Reading a nanobody interface on a bacterial response regulator

The target is a two-component system response regulator from the Bacteroidota/Chlorobiota group, possibly a single domain of the full protein.

Target sequence: MPFRKKKVLIIEDEDSVRLVNARAVSFAGFEAITAQSAEEGLALALREPVRLILLDIMMPGKSGFEMLRELHASPATRDIPVVVLSALSSASDQETARLNGASAFLVKPVGVKELQAVLKKHLGASMESDASG

Starting nanobody (VHH) sequence: EVQLQESGGGLVQAGGSLRLSCAASGRTSRIALTGWFRQAPGKEREFVAEISSSGGSTYYADSVKGRFTISRDNAKNTVYLQMNSLKPEDTAVYYCAAEVYGYGDKEYWGQGTQVTVSS

The two are predicted to dock like this:
Amino acid sequence: MPFRKKKVLIIEDEDSVRLVNARAVSFAGFEAITAQSAEEGLALALREPVRLILLDIMMPGKSGFEMLRELHASPATRDIPVVVLSALSSASDQETARLNGASAFLVKPVGVKELQAVLKKHLGASMESDASG
Amino acid sequence: EVQLQESGGGLVQAGGSLRLSCAASGRTSRIALTGWFRQAPGKEREFVAEISSSGGSTYYADSVKGRFTISRDNAKNTVYLQMNSLKPEDTAVYYCAAEVYGYGDKEYWGQGTQVTVSS
């Protein structure tokens, strides 16, 4: 492995959901780092070599859409893929996320295999396993 | 899209020092990590050190910890490897590599620079 595991930042205020997502990220072969607020998440994204962000849009305080806009607007974070996780499922919510720079939108509850597929798509295939070729 | 060029290699006596440079050009804003790797004759390429694009995070292989220091000069888009207390076991071709953000995850590699440590 030429570099250490790619870091995936999970931004989620609920402890149990944050833990479940962190486990799924780890099972996919990546390093999970976590934030429980938008402010903490933004600070980590600026400080750490984060390769993808899992953003729960439904956090108290700063709206998840506002954070998504901030990540997309800044050159320091603009190129980091952001996958939005939300219990909201309307086409309007999904389009709003896309317009604000989301790379994907997943409706909760998100299965482990679905999450792993999205991570592989955005972070690369050679983490695995096998390639039947 | 990213090009890397190493320099600074050469012949040095054991106990001596060298500083390697890795100059990056092209779409350097997409770089997430830059690292140094080395390959001794007949051996597999191995990790030496890495640094985040911000410079806030560094990591070293155990075999070089305390002797080598990785750093960066953002104004020059250049990453350095300061190698002190060199040993014959450090003899290798040293490669710079960069890992970029984005879909499809790409690594870019330089062509390598030879470091030879004589006893």

The site on the target comprises the N-terminal loop from M1 to K6, the stretch from A45 to R51, a loop bearing A76 and D79 to P81, and a helix end running from K121 to A125. Numbering is sequential along each chain and follows no antibody scheme.

All structures and outcomes here are computational predictions, and none comes from an assay. Each mutant is compared with the reference, the best design up to that point. The first reference is the starting nanobody, which cannot be placed reliably on the target.

Problem. The binder's E99, in CDR3, has no dependable contacts to inspect. What does E99W, exchanging an acid for a large aromatic ring, do?

Solution. It is predicted to impair binding and is dropped. The mutant cannot be placed reliably either, so no contact explains the result.

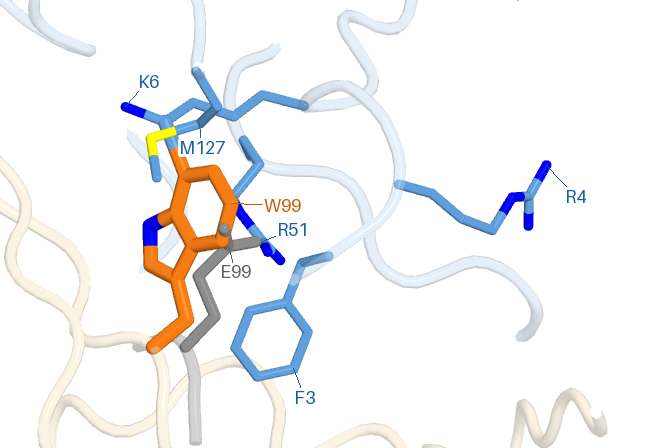
E99W near target F3, R4, K6 and R51, with the old side chain gray, the new one orange and target residues blue. These views use one predicted model apiece and draw its polar contacts as dashes; some don't hold up in repeat predictions, and the text doesn't count them.

Problem. S57, in the binder's CDR2, likewise has no established partner. Does the negative charge of S57E help?

Solution. The mutant scores below the reference and is set aside. Its position on the target stays uncertain, leaving the cause open.

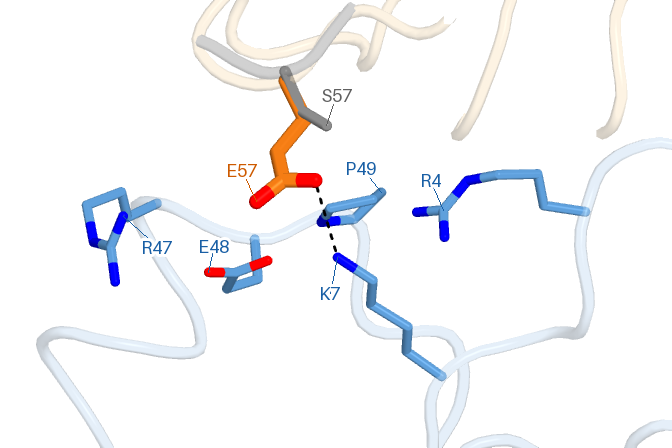
S57E with target R4, K7, R47, E48 and P49.

Problem. R30H in CDR1 and D105E in CDR3 change binder residues whose contacts are still unknown. What follows from weakening a positive charge and lengthening an acid?

Solution. Predicted binding is essentially unchanged, and neither substitution is kept. No trustworthy arrangement emerges.

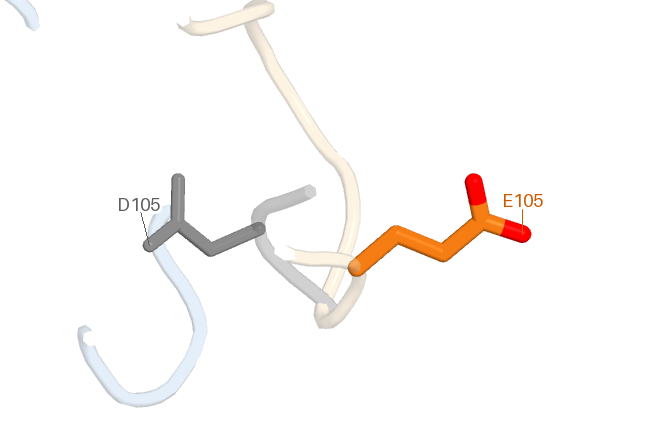
D105E, with the old binder laid onto the new pose and no target residue close enough to draw.

Problem. The binder's Y59, in CDR2, has no known contacts so far. How does Y59E, from aromatic to acidic, fare?

Solution. It scores about level with the reference, which stays. With docking still unresolved, this says little about what the position prefers.

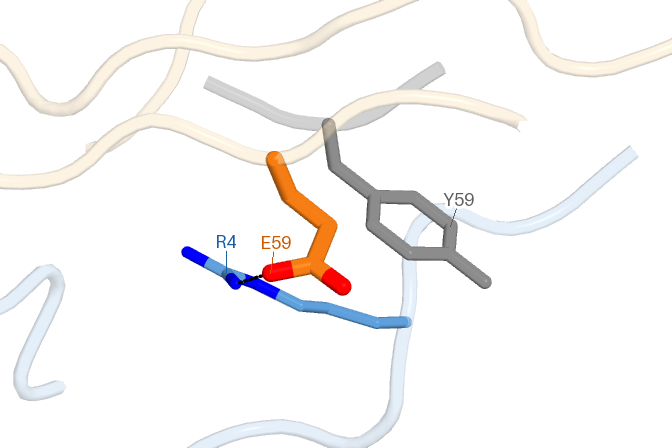
Y59E beside target R4.

Problem. S54 is a small polar residue in the binder's CDR2, also without a defined partner. What happens with S54V?

Solution. Predicted affinity is higher, and this mutant becomes the reference. The nanobody now takes a definite position, with V54 against target L46. A small hydrophobic contact plausibly helps to settle the loop.

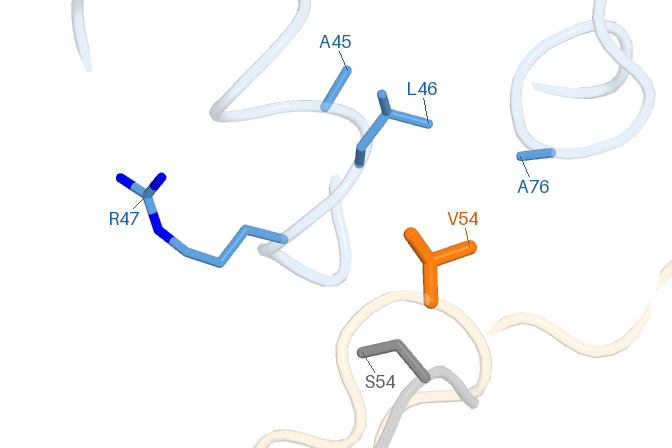
S54V with target A45, L46, R47 and A76.

Problem. The binder's V54 rests on target L46. What does the extra carbon of V54L bring?

Solution. The modelled interaction gets weaker, and valine stays. Reliable placement is lost again. Since leucine is also hydrophobic, the spot probably selects for size and shape as well.

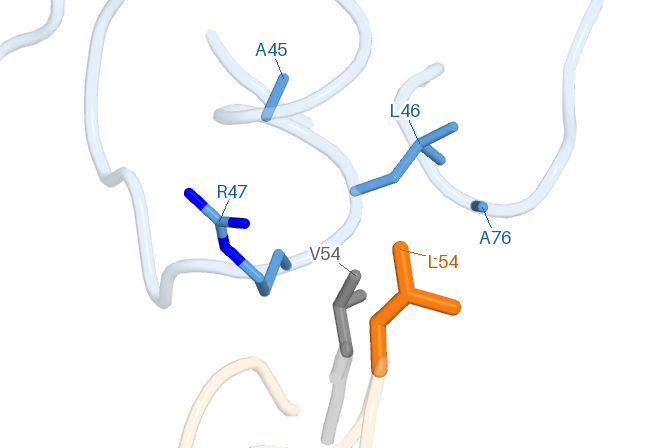
V54L with target A45, L46, R47 and A76.

Problem. The binder's T34, in CDR1, grazes target F3, while E99 lies against F3 and forms a salt bridge with target R51. What if both turn hydrophobic, through T34L and E99V?

Solution. Predicted binding is greatly reduced, and the pair is discarded. The complex no longer has a dependable geometry. Removing the acid that pairs with R51 is a likely cost, but the two effects cannot be separated.

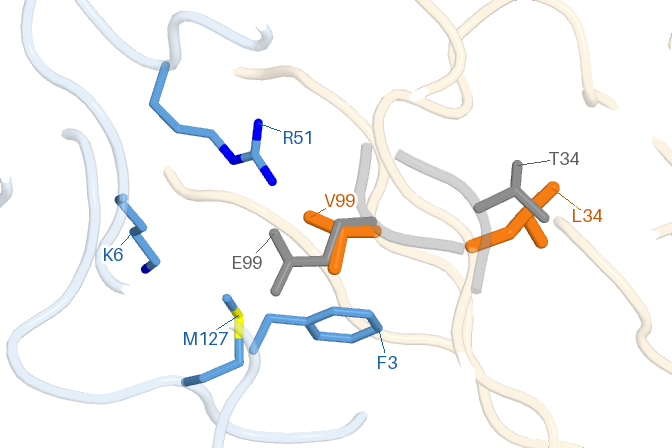
E99V and T34L with target F3, K6, R51 and M127.

Problem. The binder's Y59 now lies along target R4. How does Y59R, setting one arginine beside another, turn out?

Solution. It is predicted to improve binding and is carried forward. R59 still lies along R4 and adds a hydrogen bond to the backbone of target P2, although binder S57 loses one to the backbone of target R47. The new bond may outweigh both that loss and the repulsion between like charges.

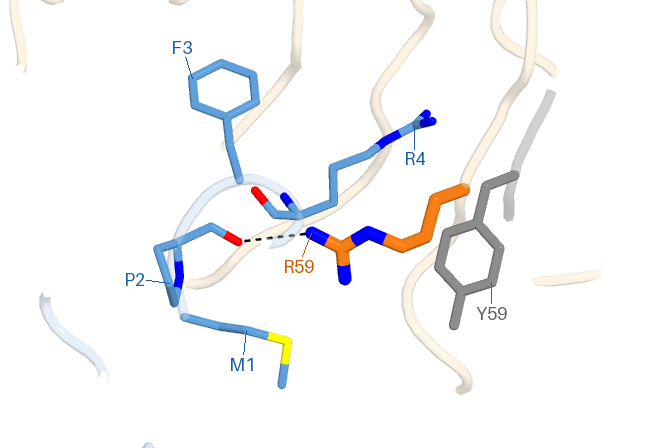
Y59R with target M1, P2, F3 and R4.

Problem. The binder's S52, in CDR2, sits against target P49, and G102, in CDR3, just reaches target H122. What comes of enlarging both with S52T and G102Q?

Solution. The mutant scores far below the reference and is dropped. It has no reliable placement. Crowding at P49 or the loss of glycine's flexibility could be responsible, but neither change is tested alone.

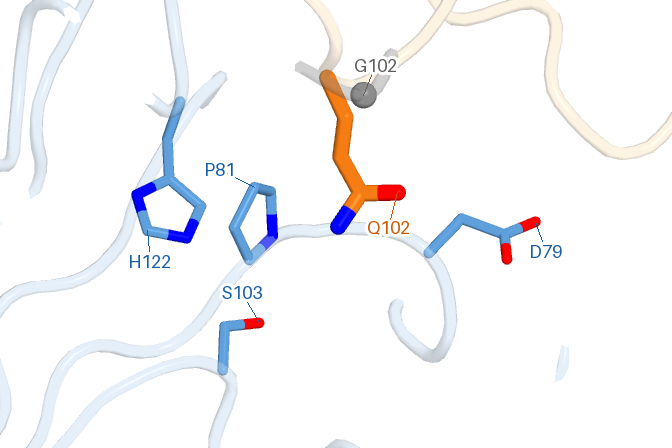
G102Q with target D79, P81, S103 and H122.

Problem. The binder's L33, in CDR1, contacts target F3 and R4, and Y103, in CDR3, leans on target K121. What is the effect of shrinking both, with L33V and Y103V?

Solution. Predicted binding is improved, and both substitutions join the reference. V33 keeps F3 but leaves R4, and V103 only brushes target H122. Reduced contact does not explain a gain. Smaller side chains may let the loops seat more comfortably, though neither can be credited alone.

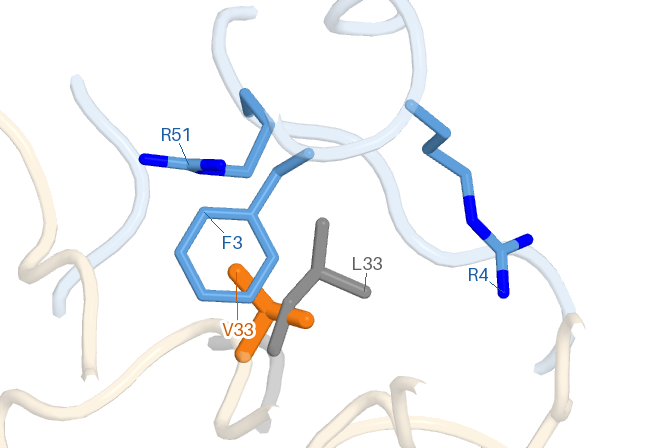
L33V with target F3, R4 and R51.

Problem. The binder's T34 makes only glancing contact with target F3. Does T34N, another polar residue, matter?

Solution. Predicted affinity is much lower, so threonine stays. N34 touches F3 just as lightly, and the contacts offer no explanation. Threonine's branched shape may support the nanobody's own strand.

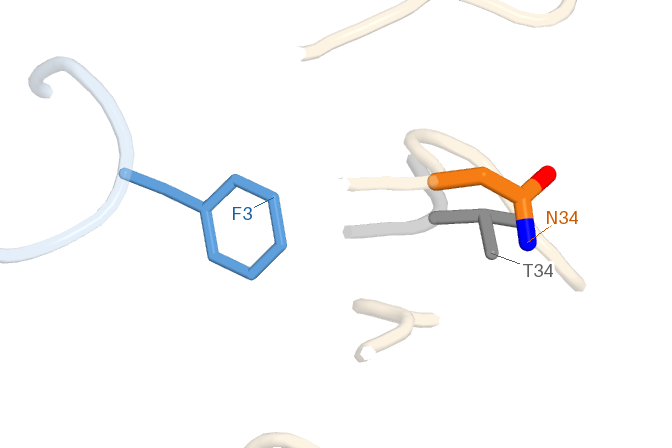
T34N beside target F3.

Problem. The binder's A32, in CDR1, nestles against target R51. What does A32K do there?

Solution. The modelled interaction gets much weaker, and the mutant is rejected. Its docking becomes uncertain. A long, positive side chain probably crowds and repels R51, where alanine's methyl group fits.

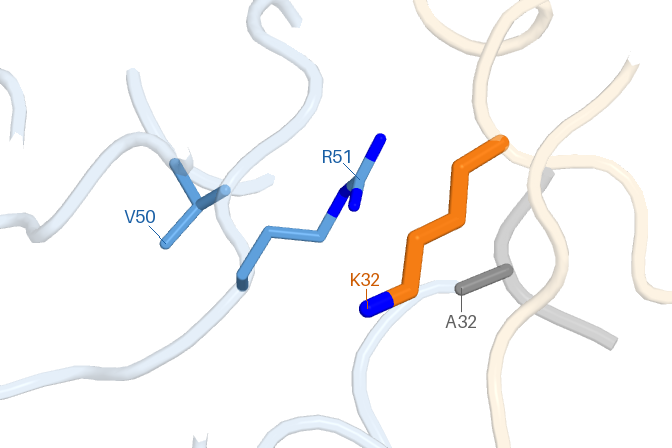
A32K with target V50 and R51.

Problem. The binder's A98, in CDR3, is in slight contact with target F3. Does this site, with its many basic residues, welcome A98E?

Solution. The substitution is predicted to impair binding severely and is not kept. E98 still only skims F3 and finds no salt bridge. The contacts reveal little, but an unpaired charge may be costly at the base of the loop.

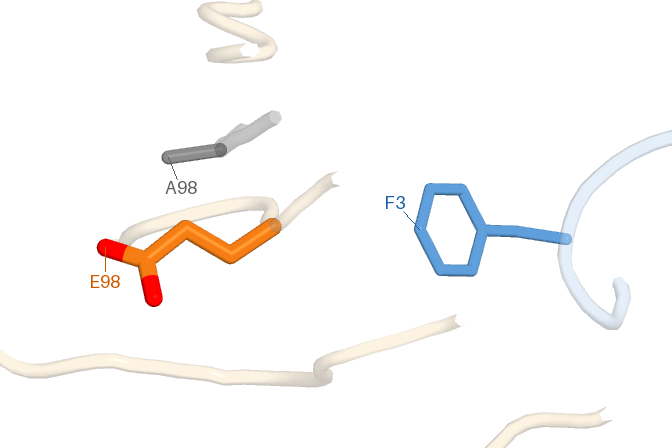
A98E beside target F3.

Problem. In the current reference, binder S57 hydrogen-bonds to target R4, including through its own backbone. What happens when S57V removes the hydroxyl?

Solution. The mutant scores above the reference and replaces it. V57 gives up the bonds to R4 and settles against target P49. Compact nonpolar contact with the proline ring appears to be worth more, which also fits the earlier result for glutamate.

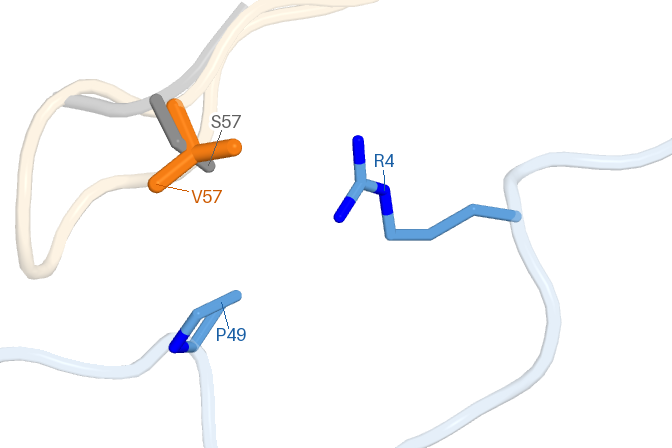
S57V with target R4 and P49.

Problem. The binder's R59 bonds to the backbone of target P2 and flanks R4, while E99 contacts target F3 and pairs with R51. How do R59Y and E99L fare together?

Solution. Predicted binding is sharply reduced, and both are discarded. Y59 still meets R4, L99 meets F3 and R51, and binder D105 gains contact with target L123. However, the P2 hydrogen bond and the R51 salt bridge are gone, suggesting that packing cannot replace them. How the cost divides is unknown.

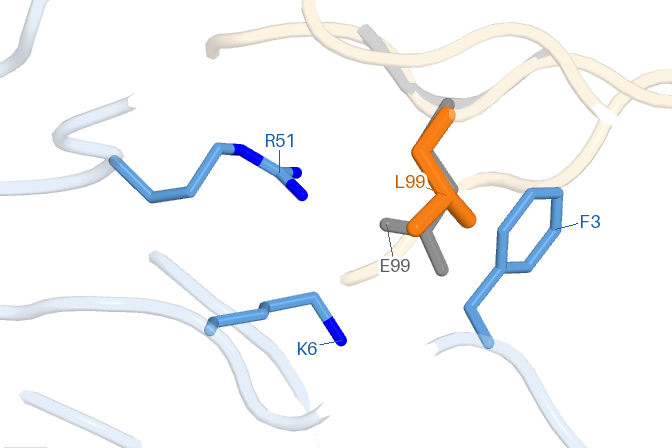
E99L with target F3, K6 and R51.

Problem. The binder's V57 sits on target P49. What does the broader surface of V57Y achieve?

Solution. Predicted affinity is far lower, and valine is retained. Y57 reaches target E48 as well as P49, but binder E50 loses its packing and backbone hydrogen bond with target R4, and binder V54 leaves target L46. The ring seems to push CDR2 out of position.

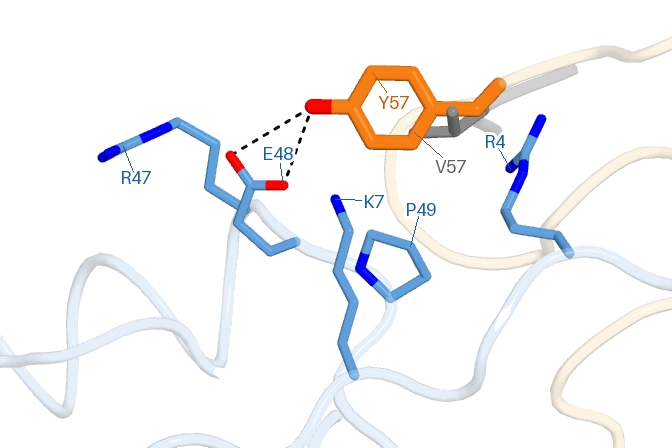
V57Y with target R4, K7, R47, E48 and P49.

Problem. The binder's E99 touches target F3 and R51 and forms a salt bridge with the latter. What does E99I do on its own?

Solution. It scores far below the reference and is set aside. The nanobody can no longer be placed with confidence. Tryptophan, valine, leucine and isoleucine at this position all appear in lower-scoring mutants, which points to a need for the negative charge.

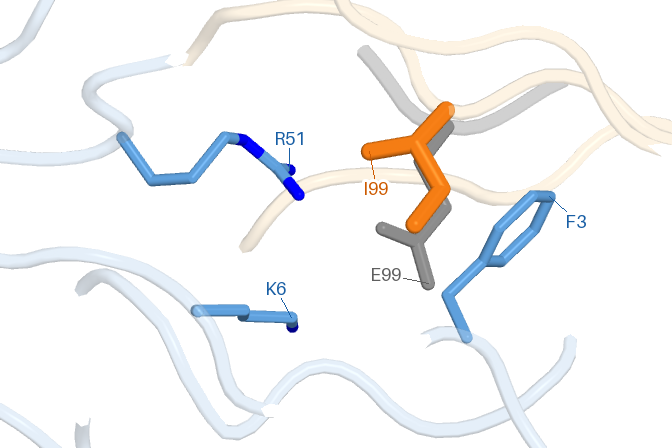
E99I with target F3, K6 and R51.

Problem. The binder's E50, in CDR2, contacts target F3 and R4, forming a salt bridge with R4 and a hydrogen bond to its backbone. What about E50D, with the same charge but one carbon fewer?

Solution. The modelled interaction gets far weaker, so glutamate stays. D50 keeps the salt bridge and F3 contact but loses the packing and backbone bond with R4. Binder V57 gains a backbone hydrogen bond to R4, yet framework F47 leaves target M1, and R59 loses its bond to target P2. Glutamate's reach apparently keeps the target's whole N-terminus aligned.

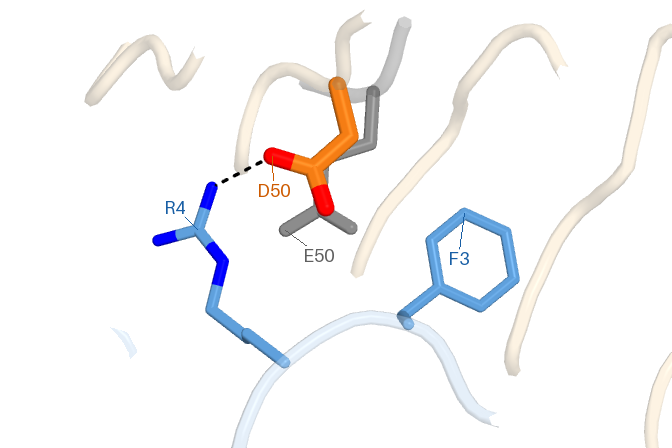
E50D with target F3 and R4.

The best design carries L33V, S54V, S57V, Y59R and Y103V. Its predicted binding is far better than that of the start, and its interface is modelled with confidence.

Final sequence: EVQLQESGGGLVQAGGSLRLSCAASGRTSRIAVTGWFRQAPGKEREFVAEISSVGGVTRYADSVKGRFTISRDNAKNTVYLQMNSLKPEDTAVYYCAAEVYGVGDKEYWGQGTQVTVSS

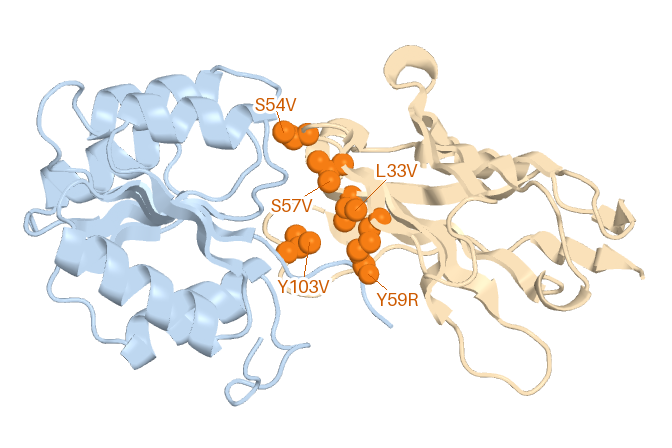
The final complex, with the target pale blue, the binder pale orange and side chains that differ from the start as orange spheres.

What does this target want from a binder? The predictions favor a close hold on its N-terminus. Target F3 is surrounded by binder V33, F37, A97, E50 and E99, while binder F47 covers M1 and R59 bonds to the P2 backbone. Two binder glutamates meet the target's arginines, E50 with R4 and E99 with R51.

Compact side chains are favored nearby, with binder V54 on target L46 and R47, S52 and V57 on P49, and A32 on R51. Other binder contacts appear in the final model but are not tested singly: R30 pairs with target D79, Y101 spans R51 and D79 to P81, and the CDR3 backbone bonds to K6, R51 and H122.

The predictions argue against making binder E99 hydrophobic, shortening E50, exceeding valine's size at 54 or 57, placing lysine at 32 or glutamate at 98, and replacing T34. Overall, they favor well-placed acids and small, close-fitting side chains over added bulk.